# Tuning a nanobody against a Thermoprotei tRNA methyltransferase

The target was tRNA (pseudouridine(54)-N(1))-methyltransferase from Thermoprotei.

Target sequence: MISRLFLVKSSTSHTAADFNIKSFASSSGRMDVIARAIISALRLRNNIRKNVTFLGVLEGPPDPPKLIRACGEELHYLPDCEIEIAKILVSLLKGNNVRGFHLERKSFKTIITEFFESSEYAIYYLEKDGVDIRKASFPSDKKLLFILGDHLGLDVESEKWIRDLKIPIISLGPKFYFTSHCITIVNEELDRLKFFS

Starting nanobody sequence: QVQLQESGGGLVQPGGSLRLSCAASGDISSYILLGWYRQSPGKQRELVATIFNGVPTDHVYSVKGRFTISRENAKNAWYLQMNSLKPEDTGVYYCHAVNPWRESSWGQGTQVTVSS

Here is the predicted structure of the unmutated complex.
Amino acid sequence: MISRLFLVKSSTSHTAADFNIKSFASSSGRMDVIARAIISALRLRNNIRKNVTFLGVLEGPPDPPKLIRACGEELHYLPDCEIEIAKILVSLLKGNNVRGFHLERKSFKTIITEFFESSEYAIYYLEKDGVDIRKASFPSDKKLLFILGDHLGLDVESEKWIRDLKIPIISLGPKFYFTSHCITIVNEELDRLKFFS
Amino acid sequence: QVQLQESGGGLVQPGGSLRLSCAASGDISSYILLGWYRQSPGKQRELVATIFNGVPTDHVYSVKGRFTISRENAKNAWYLQMNSLKPEDTGVYYCHAVNPWRESSWGQGTQVTVSS
């Protein structure tokens, strides 16, 4: 089974547990986007996608950058609701160990550069001006990395930088989807390729 | 592809400076990423600094403002200027280059030791 990685850059999500869980979205710099993306990347109704890794780059105050890594192969359990994921994210930001989750100090440019230099990865940027995902060909011998922005997209500087990499751009169609929905669409398209081939 | 050789490592006291050099065996003008990695004892190799499409970037938070990467196209070389060195900067430093086809070349490494 081909490994999949989803990398979301959040320009606003806080980098410390300095927010109120009861007003999670509005007090965390929209870390709810990250929480929902984790669920879409890793959670099935009764199962966890063991071949999936989620990467969330948090660039909001007070101490950017932070990288959250959620590794499907390490997870025995993952909540299927946003607020329970939010509690995990709070625990990570406080410095606690949570199985299958890792907190690192890495910027968007650093983690992308590390992937770009490695021959193990086929790297794609999700954006409307790309090639239709249903017409794209994915290598069977590489790990697939998909790069997404948050609810605001990538900031101008980051988008220019990522496009200068000349990696393939993949389109999910004409609509503007939530970040989590984009991840679901990519997962479903890839699930269908394996199932029907 | 090209062969890379580091120089300029050594033993230095805390607060000191070193300048690492990477010399390439051939033309690197078309290379899109030139960089420096380091590996401390018992740790994984980490990306320190890069020049990507001509733009330098520091990648390690703890070296912010202390390390500067630069290139000299006429000599097929690039450099890492390391100032205000700390014991945690101790490790083997590797130069690294990536061509437009994402093919990597690595140097053999040079030891940097920061010790009182």

Both the structures and the changes in binding described here were computed by a model, not measured at the bench. Residues are numbered sequentially along each chain, not by an antibody scheme.

## 1. N53S

The mutation N53S shortened a polar residue in CDR2 of the nanobody. The variant was inferior by the score, so Asn53 was kept. In the starting design, the Asn53 side chain hydrogen-bonded to the backbone of the target's Asp164, near the end of a helix. The model could not place the variant reliably, so the fate of that bond is unknown. Ser is also polar but shorter, and may have reached Asp164 less well.

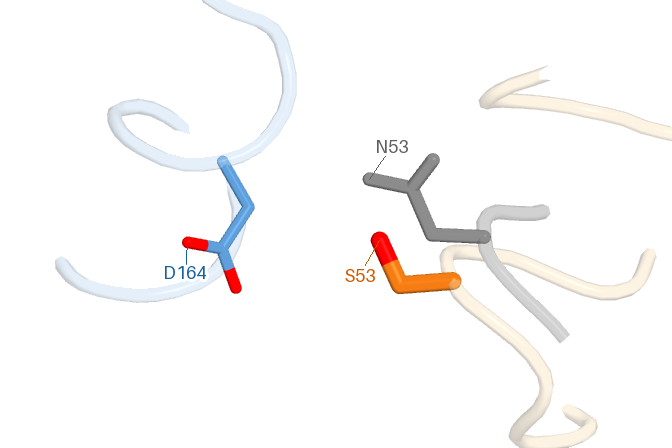
Close-up of N53S near the target's Asp164, with the old side chain in gray, the new one in orange and the target in blue. The close-ups each come from a single predicted structure, whose polar contacts are dashed; the description keeps to bonds found in a majority of the models.

## 2. T57Y and H59Y

This variant put Tyr at two CDR2 positions, through T57Y and H59Y. It was predicted to destabilize the complex strongly, and neither mutation was carried forward. Beforehand, His59 hydrogen-bonded to and packed against the target's Thr110, while Thr57 made only marginal contact with Lys109. Both target residues lie on one helix. No dependable pose came back for the double variant. Two large aromatic rings may have been too bulky here, but the pair was not separated, so neither can be blamed alone.

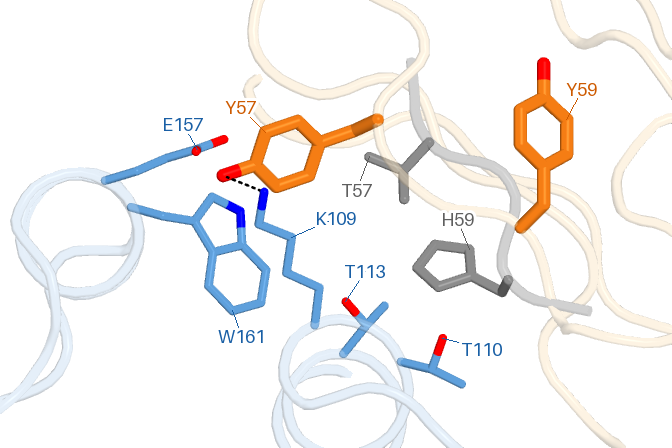
Close-up of T57Y and H59Y, with Lys109, Thr110 and Thr113 among the target residues drawn.

## 3. V98H

In CDR3, V98H exchanged a small aliphatic side chain for a polar ring. Computed binding went down sharply, and Val98 stayed in the working design. Val98 had packed against the target's Glu117, at the end of a helix. The acidic neighbor might seem to invite His, yet the model found no trustworthy placement for the variant. A plausible reason is size: the His ring is bulkier than Val.

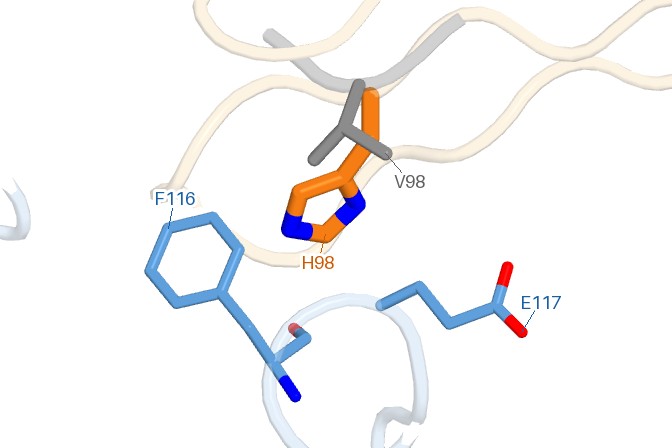
Close-up of V98H beside the target's Phe116 and Glu117, with the variant laid onto the earlier design's pose.

## 4. F52Y and S104D

Here F52Y in CDR2 was combined with S104D in CDR3. The variant was expected to be a much weaker binder, and the working design was left unchanged. Phe52 had packed on Trp161 and Leu165 of the target, and the Ser104 side chain had hydrogen-bonded to the backbone of Glu117. The variant's own contacts could not be modelled with any certainty. S104D brought a negative charge close to acidic Glu117, which may have caused repulsion, but the contribution of F52Y remains unknown.

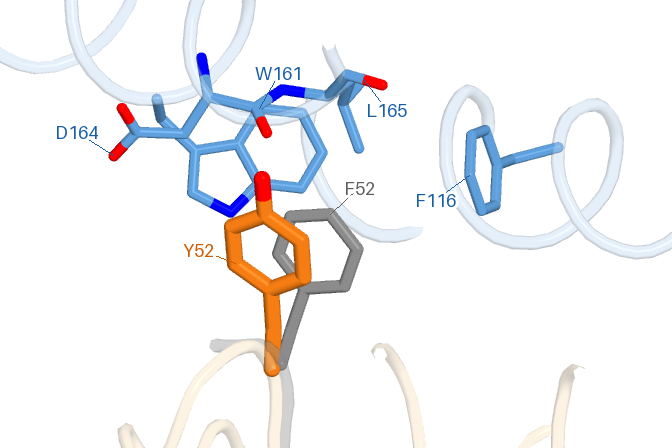
Close-up of F52Y near Phe116, Trp161, Asp164 and Leu165 of the target, with the variant laid onto the earlier design's pose.

## 5. H59L

H59L replaced the polar ring at CDR2 position 59 with an aliphatic chain. By the score it was far inferior, and His59 remained. That residue both packed on the target's Thr110 and hydrogen-bonded to it. Leu could still have packed, but its side chain cannot hydrogen-bond, and the loss of that polar partner probably counted against it. With no reliable pose for the variant, this could not be checked in the contacts.

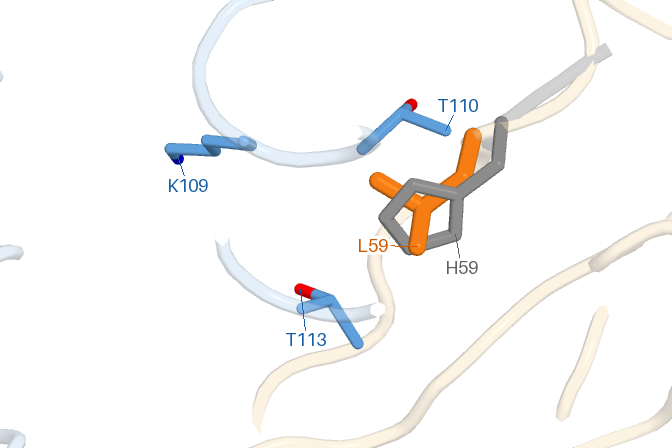
Close-up of H59L beside the target's Lys109, Thr110 and Thr113, with the variant laid onto the earlier design's pose.

## 6. S104T

At CDR3 position 104, S104T added one methyl group while keeping the hydroxyl. The variant was superior by the score, and Thr104 entered the working design. The listed contact was the same before and after: the side chain hydrogen-bonded to the backbone of the target's Glu117. The contacts therefore do not explain the gain. The extra methyl may have filled a little more space without costing the bond.

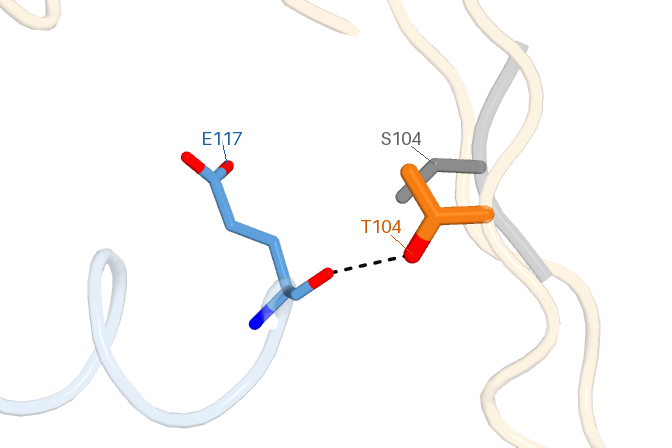
Close-up of S104T next to the target's Glu117.

## 7. R102F

R102F turned a long, charged CDR3 side chain into an aromatic one. The variant was predicted to destabilize the complex, and Arg102 was retained. Arg102 had hydrogen-bonded to the backbone of the target's Phe116 and Tyr121, and had packed on Phe116 and Ile123. The model placed the variant differently on the target, with Phe102 against Pro79, Glu84, Lys87 and Ile88. Phe cannot supply side-chain hydrogen bonds, which may be why the original placement was not kept.

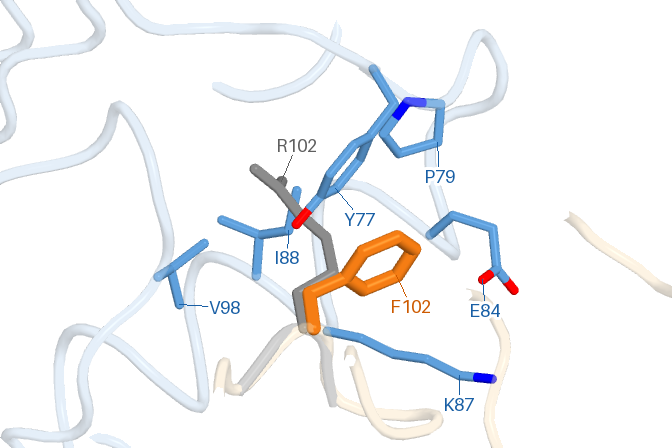
Close-up of R102F with the old binder laid onto the new pose, near the target's Pro79, Glu84, Lys87 and Ile88.

## 8. F52T

F52T cut a large aromatic side chain in CDR2 down to a small one with a hydroxyl. Computed binding went up, and Thr52 joined the working design. Phe52 had packed on Thr113, Phe116, Trp161 and Leu165 of the target, whereas Thr52 packed only on Trp161 and Asp164. Neighboring binder residues gained contacts instead: Ile32 packed on Leu165, Asn53 hydrogen-bonded to Asp164, and Thr57 packed on Lys109. The smaller side chain may have made room for them.

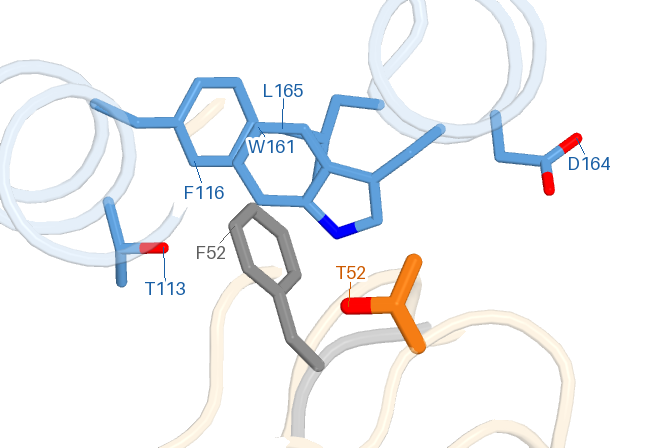
Close-up of F52T among the target's Thr113, Phe116, Trp161, Asp164 and Leu165.

## 9. N53Y and T57M

Two CDR2 mutations, N53Y and T57M, were made together. The variant was expected to be a far weaker binder, so Asn53 and Thr57 both stayed. In the working design, Asn53 hydrogen-bonded to and packed on the target's Asp164, and Thr57 packed on Lys109. Where the new side chains would sit could not be settled by the model. Both are larger than the residues they replaced, so crowding is a reasonable suspicion, though it cannot be assigned to one of them.

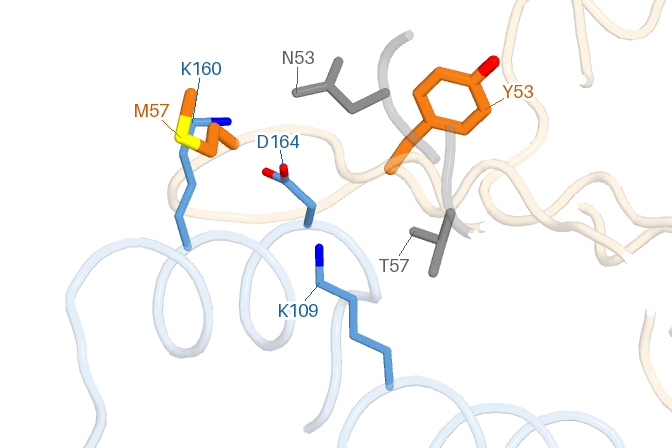
Close-up of N53Y and T57M near the target's Lys109, Lys160 and Asp164, with the variant laid onto the earlier design's pose.

## 10. H59K

With H59K, CDR2 position 59 received a long, positively charged side chain. The complex was predicted to be strongly destabilized, and His59 was kept again. His59 now packed on both Lys109 and Thr110 of the target and hydrogen-bonded to Thr110. Lys can form hydrogen bonds too, but here it would have brought its positive charge close to Lys109, and repulsion is the likely difficulty. The variant's pose was too uncertain to show it.

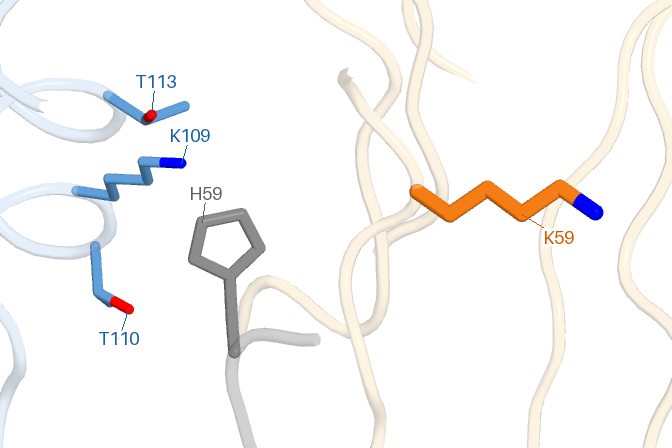
Close-up of H59K beside the target's Lys109, Thr110 and Thr113, with the variant laid onto the earlier design's pose.

## 11. H96F and V98A

This CDR3 variant combined H96F with V98A. It was superior by the score, and both mutations were carried forward. His96 had hydrogen-bonded to the target's Glu117; Phe96 packed on it instead. Position 98 packed on Phe116 both before and after. Elsewhere, the binder's Arg45 formed a salt bridge with Glu117, Pro100 packed on Lys166, and Thr104 packed on Glu117. These new contacts, the salt bridge above all, may have outweighed the lost hydrogen bond, but the pair alone does not show which mutation helped.

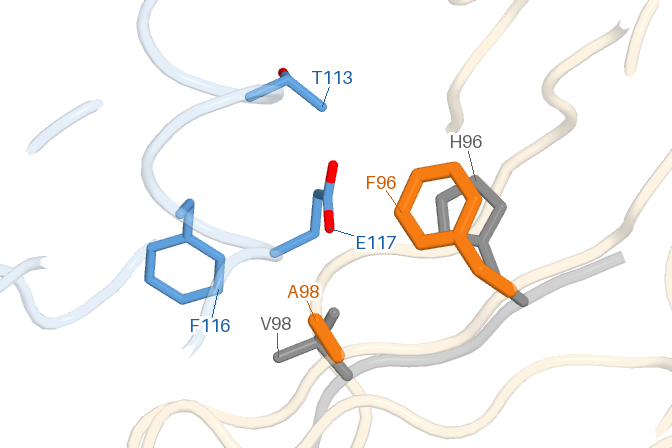
Close-up of H96F and V98A near the target's Thr113, Phe116 and Glu117.

## 12. F96H

F96H restored His at position 96 while leaving Ala98 in place, which tested one half of the previous pair. The variant was inferior by the score, and Phe96 stayed. His96 regained its hydrogen bond to the target's Glu117 and still packed on it. Leu33 also packed on Glu117, and Thr52 on Leu165. Against that, Glu117 lost its salt bridge with Arg45, the hydrogen bond from Thr104 to its backbone, and packing from Trp106. Those losses probably mattered more. With Ala98 present, then, Phe was preferred over His.

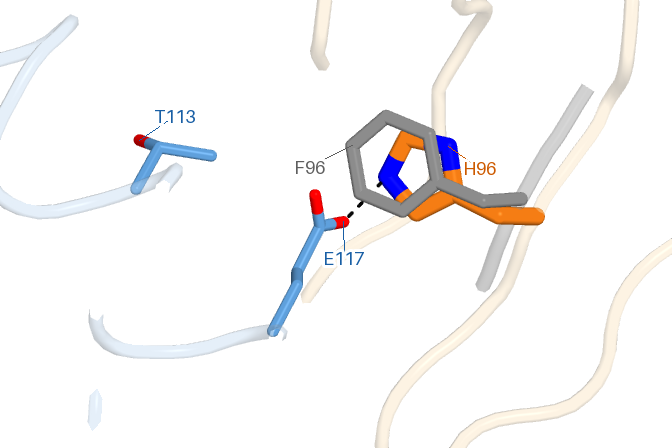
Close-up of F96H near the target's Thr113 and Glu117.

## 13. T57I and T104V

T57I in CDR2 and T104V in CDR3 each replaced Thr with a purely aliphatic residue. Computed binding went down, and both Thr residues were kept. Ile57 held its packing on the target's Lys109 and added Trp161. Val104 still packed on Glu117 but no longer hydrogen-bonded to its backbone. Val is close to Thr in size but has no hydroxyl, so the lost bond is the likeliest cause, although T57I may have contributed.

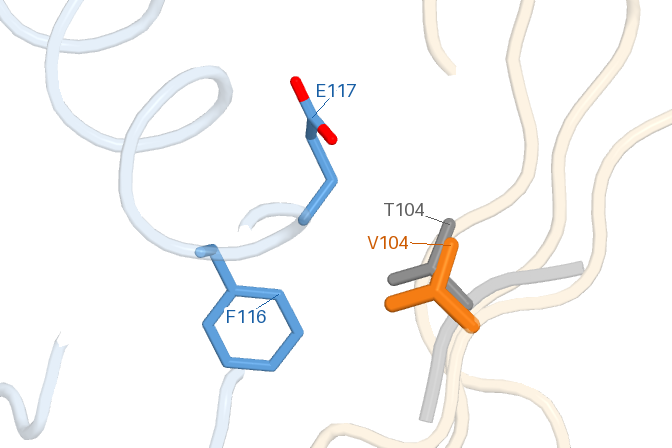
Close-up of T104V near the target's Phe116 and Glu117.

## 14. P100A

In CDR3, P100A swapped a rigid ring for a single methyl group. The score barely moved, and the working design kept Pro100. Both residues packed on the target's Lys166, in a loop, and in the variant Ile32 packed there as well. With the main contact intact, little change is unsurprising. The position appeared tolerant of a smaller residue.

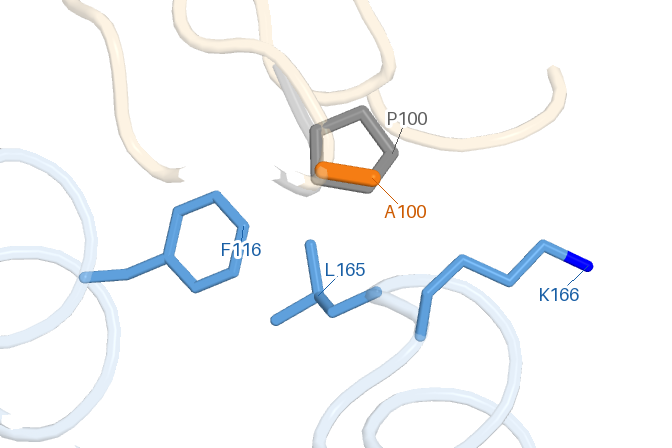
Close-up of P100A near the target's Phe116, Leu165 and Lys166.

## 15. I32Y

I32Y placed a large aromatic residue at CDR1 position 32. It was expected to be a much weaker binder, and Ile32 was retained. Ile32 had packed on the target's Leu165, a greasy helical residue. Tyr is bulkier and carries a polar hydroxyl, so it may not have fitted where the aliphatic chain did. The model gave no firm view of its contacts.

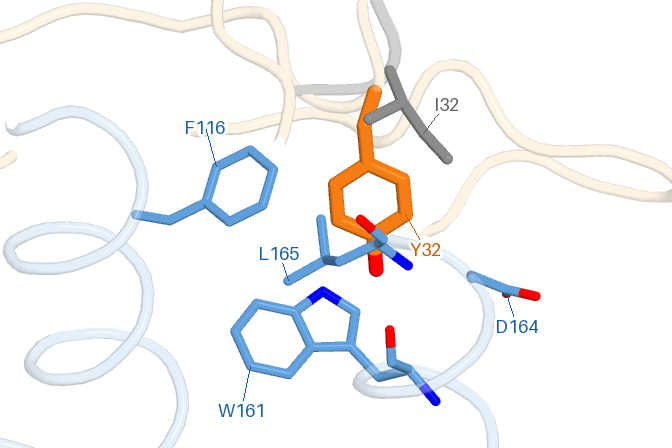
Close-up of I32Y near the target's Phe116, Trp161, Asp164 and Leu165, with the variant laid onto the earlier design's pose.

## 16. L33I and T104Y

L33I in CDR1 was paired with T104Y in CDR3. By the score the variant was far inferior, and neither mutation was kept. Leu33 had packed on Thr113 and Phe116 of the target; Ile33 touched only Phe116. Thr104 had hydrogen-bonded to the backbone of Glu117 and packed on it, but Tyr104 settled on no lasting target contact, and the binding pose shifted. Tyr is much larger than Thr and may have forced that shift, though the two mutations were not tested apart.

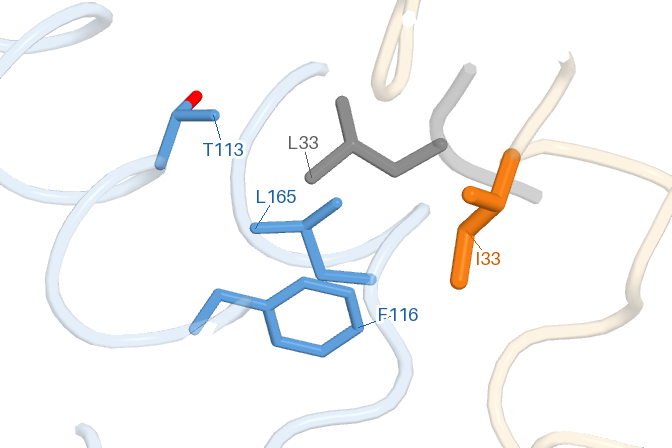
Close-up of L33I near the target's Thr113, Phe116 and Leu165.

## 17. N53K

N53K gave CDR2 position 53 a long, positively charged side chain. The variant was predicted to destabilize the complex, and Asn53 stayed. Asn53 had hydrogen-bonded to the target's Asp164. Lys carries the opposite charge to Asp164, yet it formed no steady contact. Thr57 and His59 also lost their packing on Lys109, and His59 its hydrogen bond to Thr110, while Ala98 gained packing on Glu117. Extra positive charge near Lys109 may have disturbed this region.

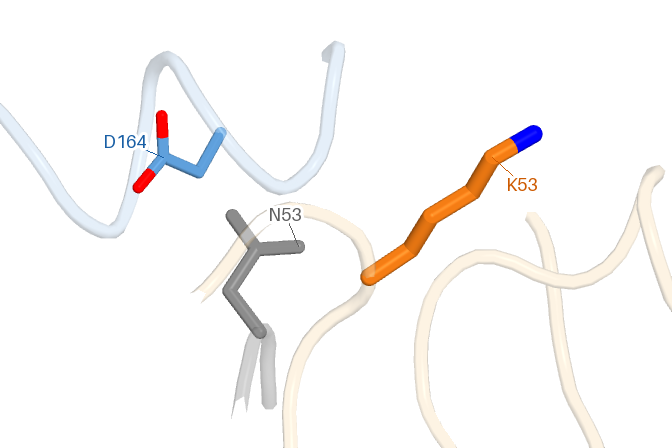
Close-up of N53K near the target's Asp164.

## 18. I32V

I32V trimmed the aliphatic side chain at CDR1 position 32 by one carbon. The variant was predicted to stabilize the complex, and Val32 was adopted. Ile32 had packed on the target's Leu165; Val32 packed on both Leu165 and Phe116. Thr52 also gained packing on Asp164, while Arg102 lost its hydrogen bonds to the backbones of Phe115 and Phe116. The smaller side chain may simply have fitted better between its greasy neighbors, enough to offset those losses.

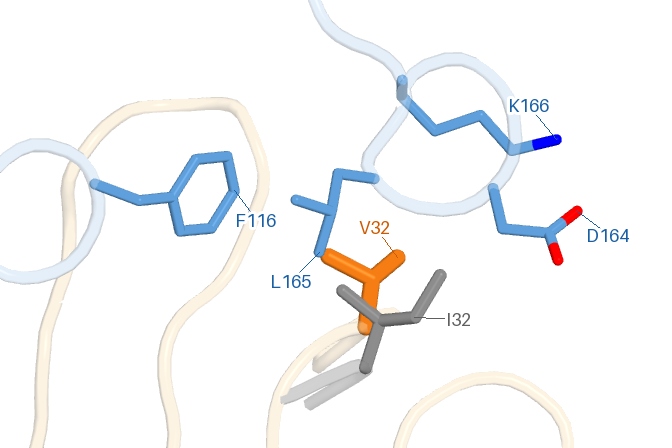
Close-up of I32V near the target's Phe116, Asp164, Leu165 and Lys166.

## The final design

The last variant was the best overall, and its computed binding was far better than the starting design's. It carried I32V, F52T, H96F, V98A and S104T.

Final nanobody sequence: QVQLQESGGGLVQPGGSLRLSCAASGDISSYVLLGWYRQSPGKQRELVATITNGVPTDHVYSVKGRFTISRENAKNAWYLQMNSLKPEDTGVYYCFAANPWRETSWGQGTQVTVSS

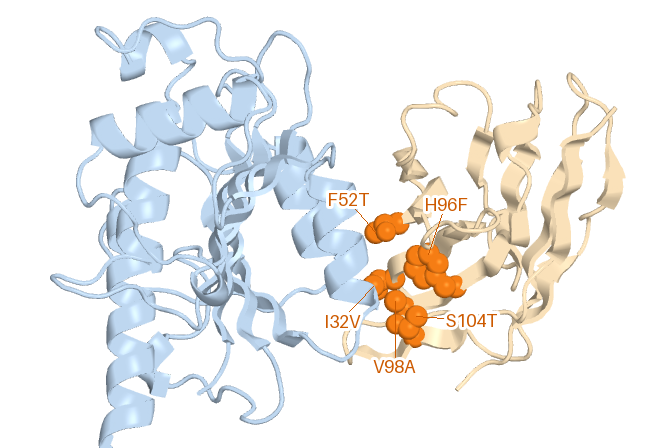
The whole final complex, with the target in pale blue, the binder in pale orange and the side chains that differ from the start as orange spheres.

## What this target wants from a binder

The predictions favored a compact interface over the target's Lys109 to Glu117 helix and the nearby stretch from Trp161 to Lys166.

At position 32, a small aliphatic residue suited Phe116 and Leu165: Val beat Ile, and Tyr was far worse. At 52, Thr improved on Phe; Tyr failed, but only alongside S104D. Asn53 was the best choice facing Asp164, since Ser and Lys each did worse alone. His59 was the most demanding position, with Leu and Lys both failing badly on their own beside Thr110 and Lys109.

Around Glu117, position 104 favored a small side chain with a hydroxyl. Thr beat Ser, while Asp, Val and Tyr all appeared in losing pairs. Phe96 outperformed His once Ala98 was present. Ala98 arrived together with Phe96, so its own value is unproven, but His was clearly poor there. Position 100 accepted Pro or Ala equally.

Some lessons stay tentative. Thr57 was never improved, but each replacement came with a partner, as did L33I. R102F did worse, yet Arg102 had lost backbone hydrogen bonds by the final design, so its importance there is unclear.

For this target, the predictions advise against bulky aromatics at 32, added positive charge near Lys109, and giving up the hydrogen bonds to Asp164, Thr110 and the Glu117 backbone.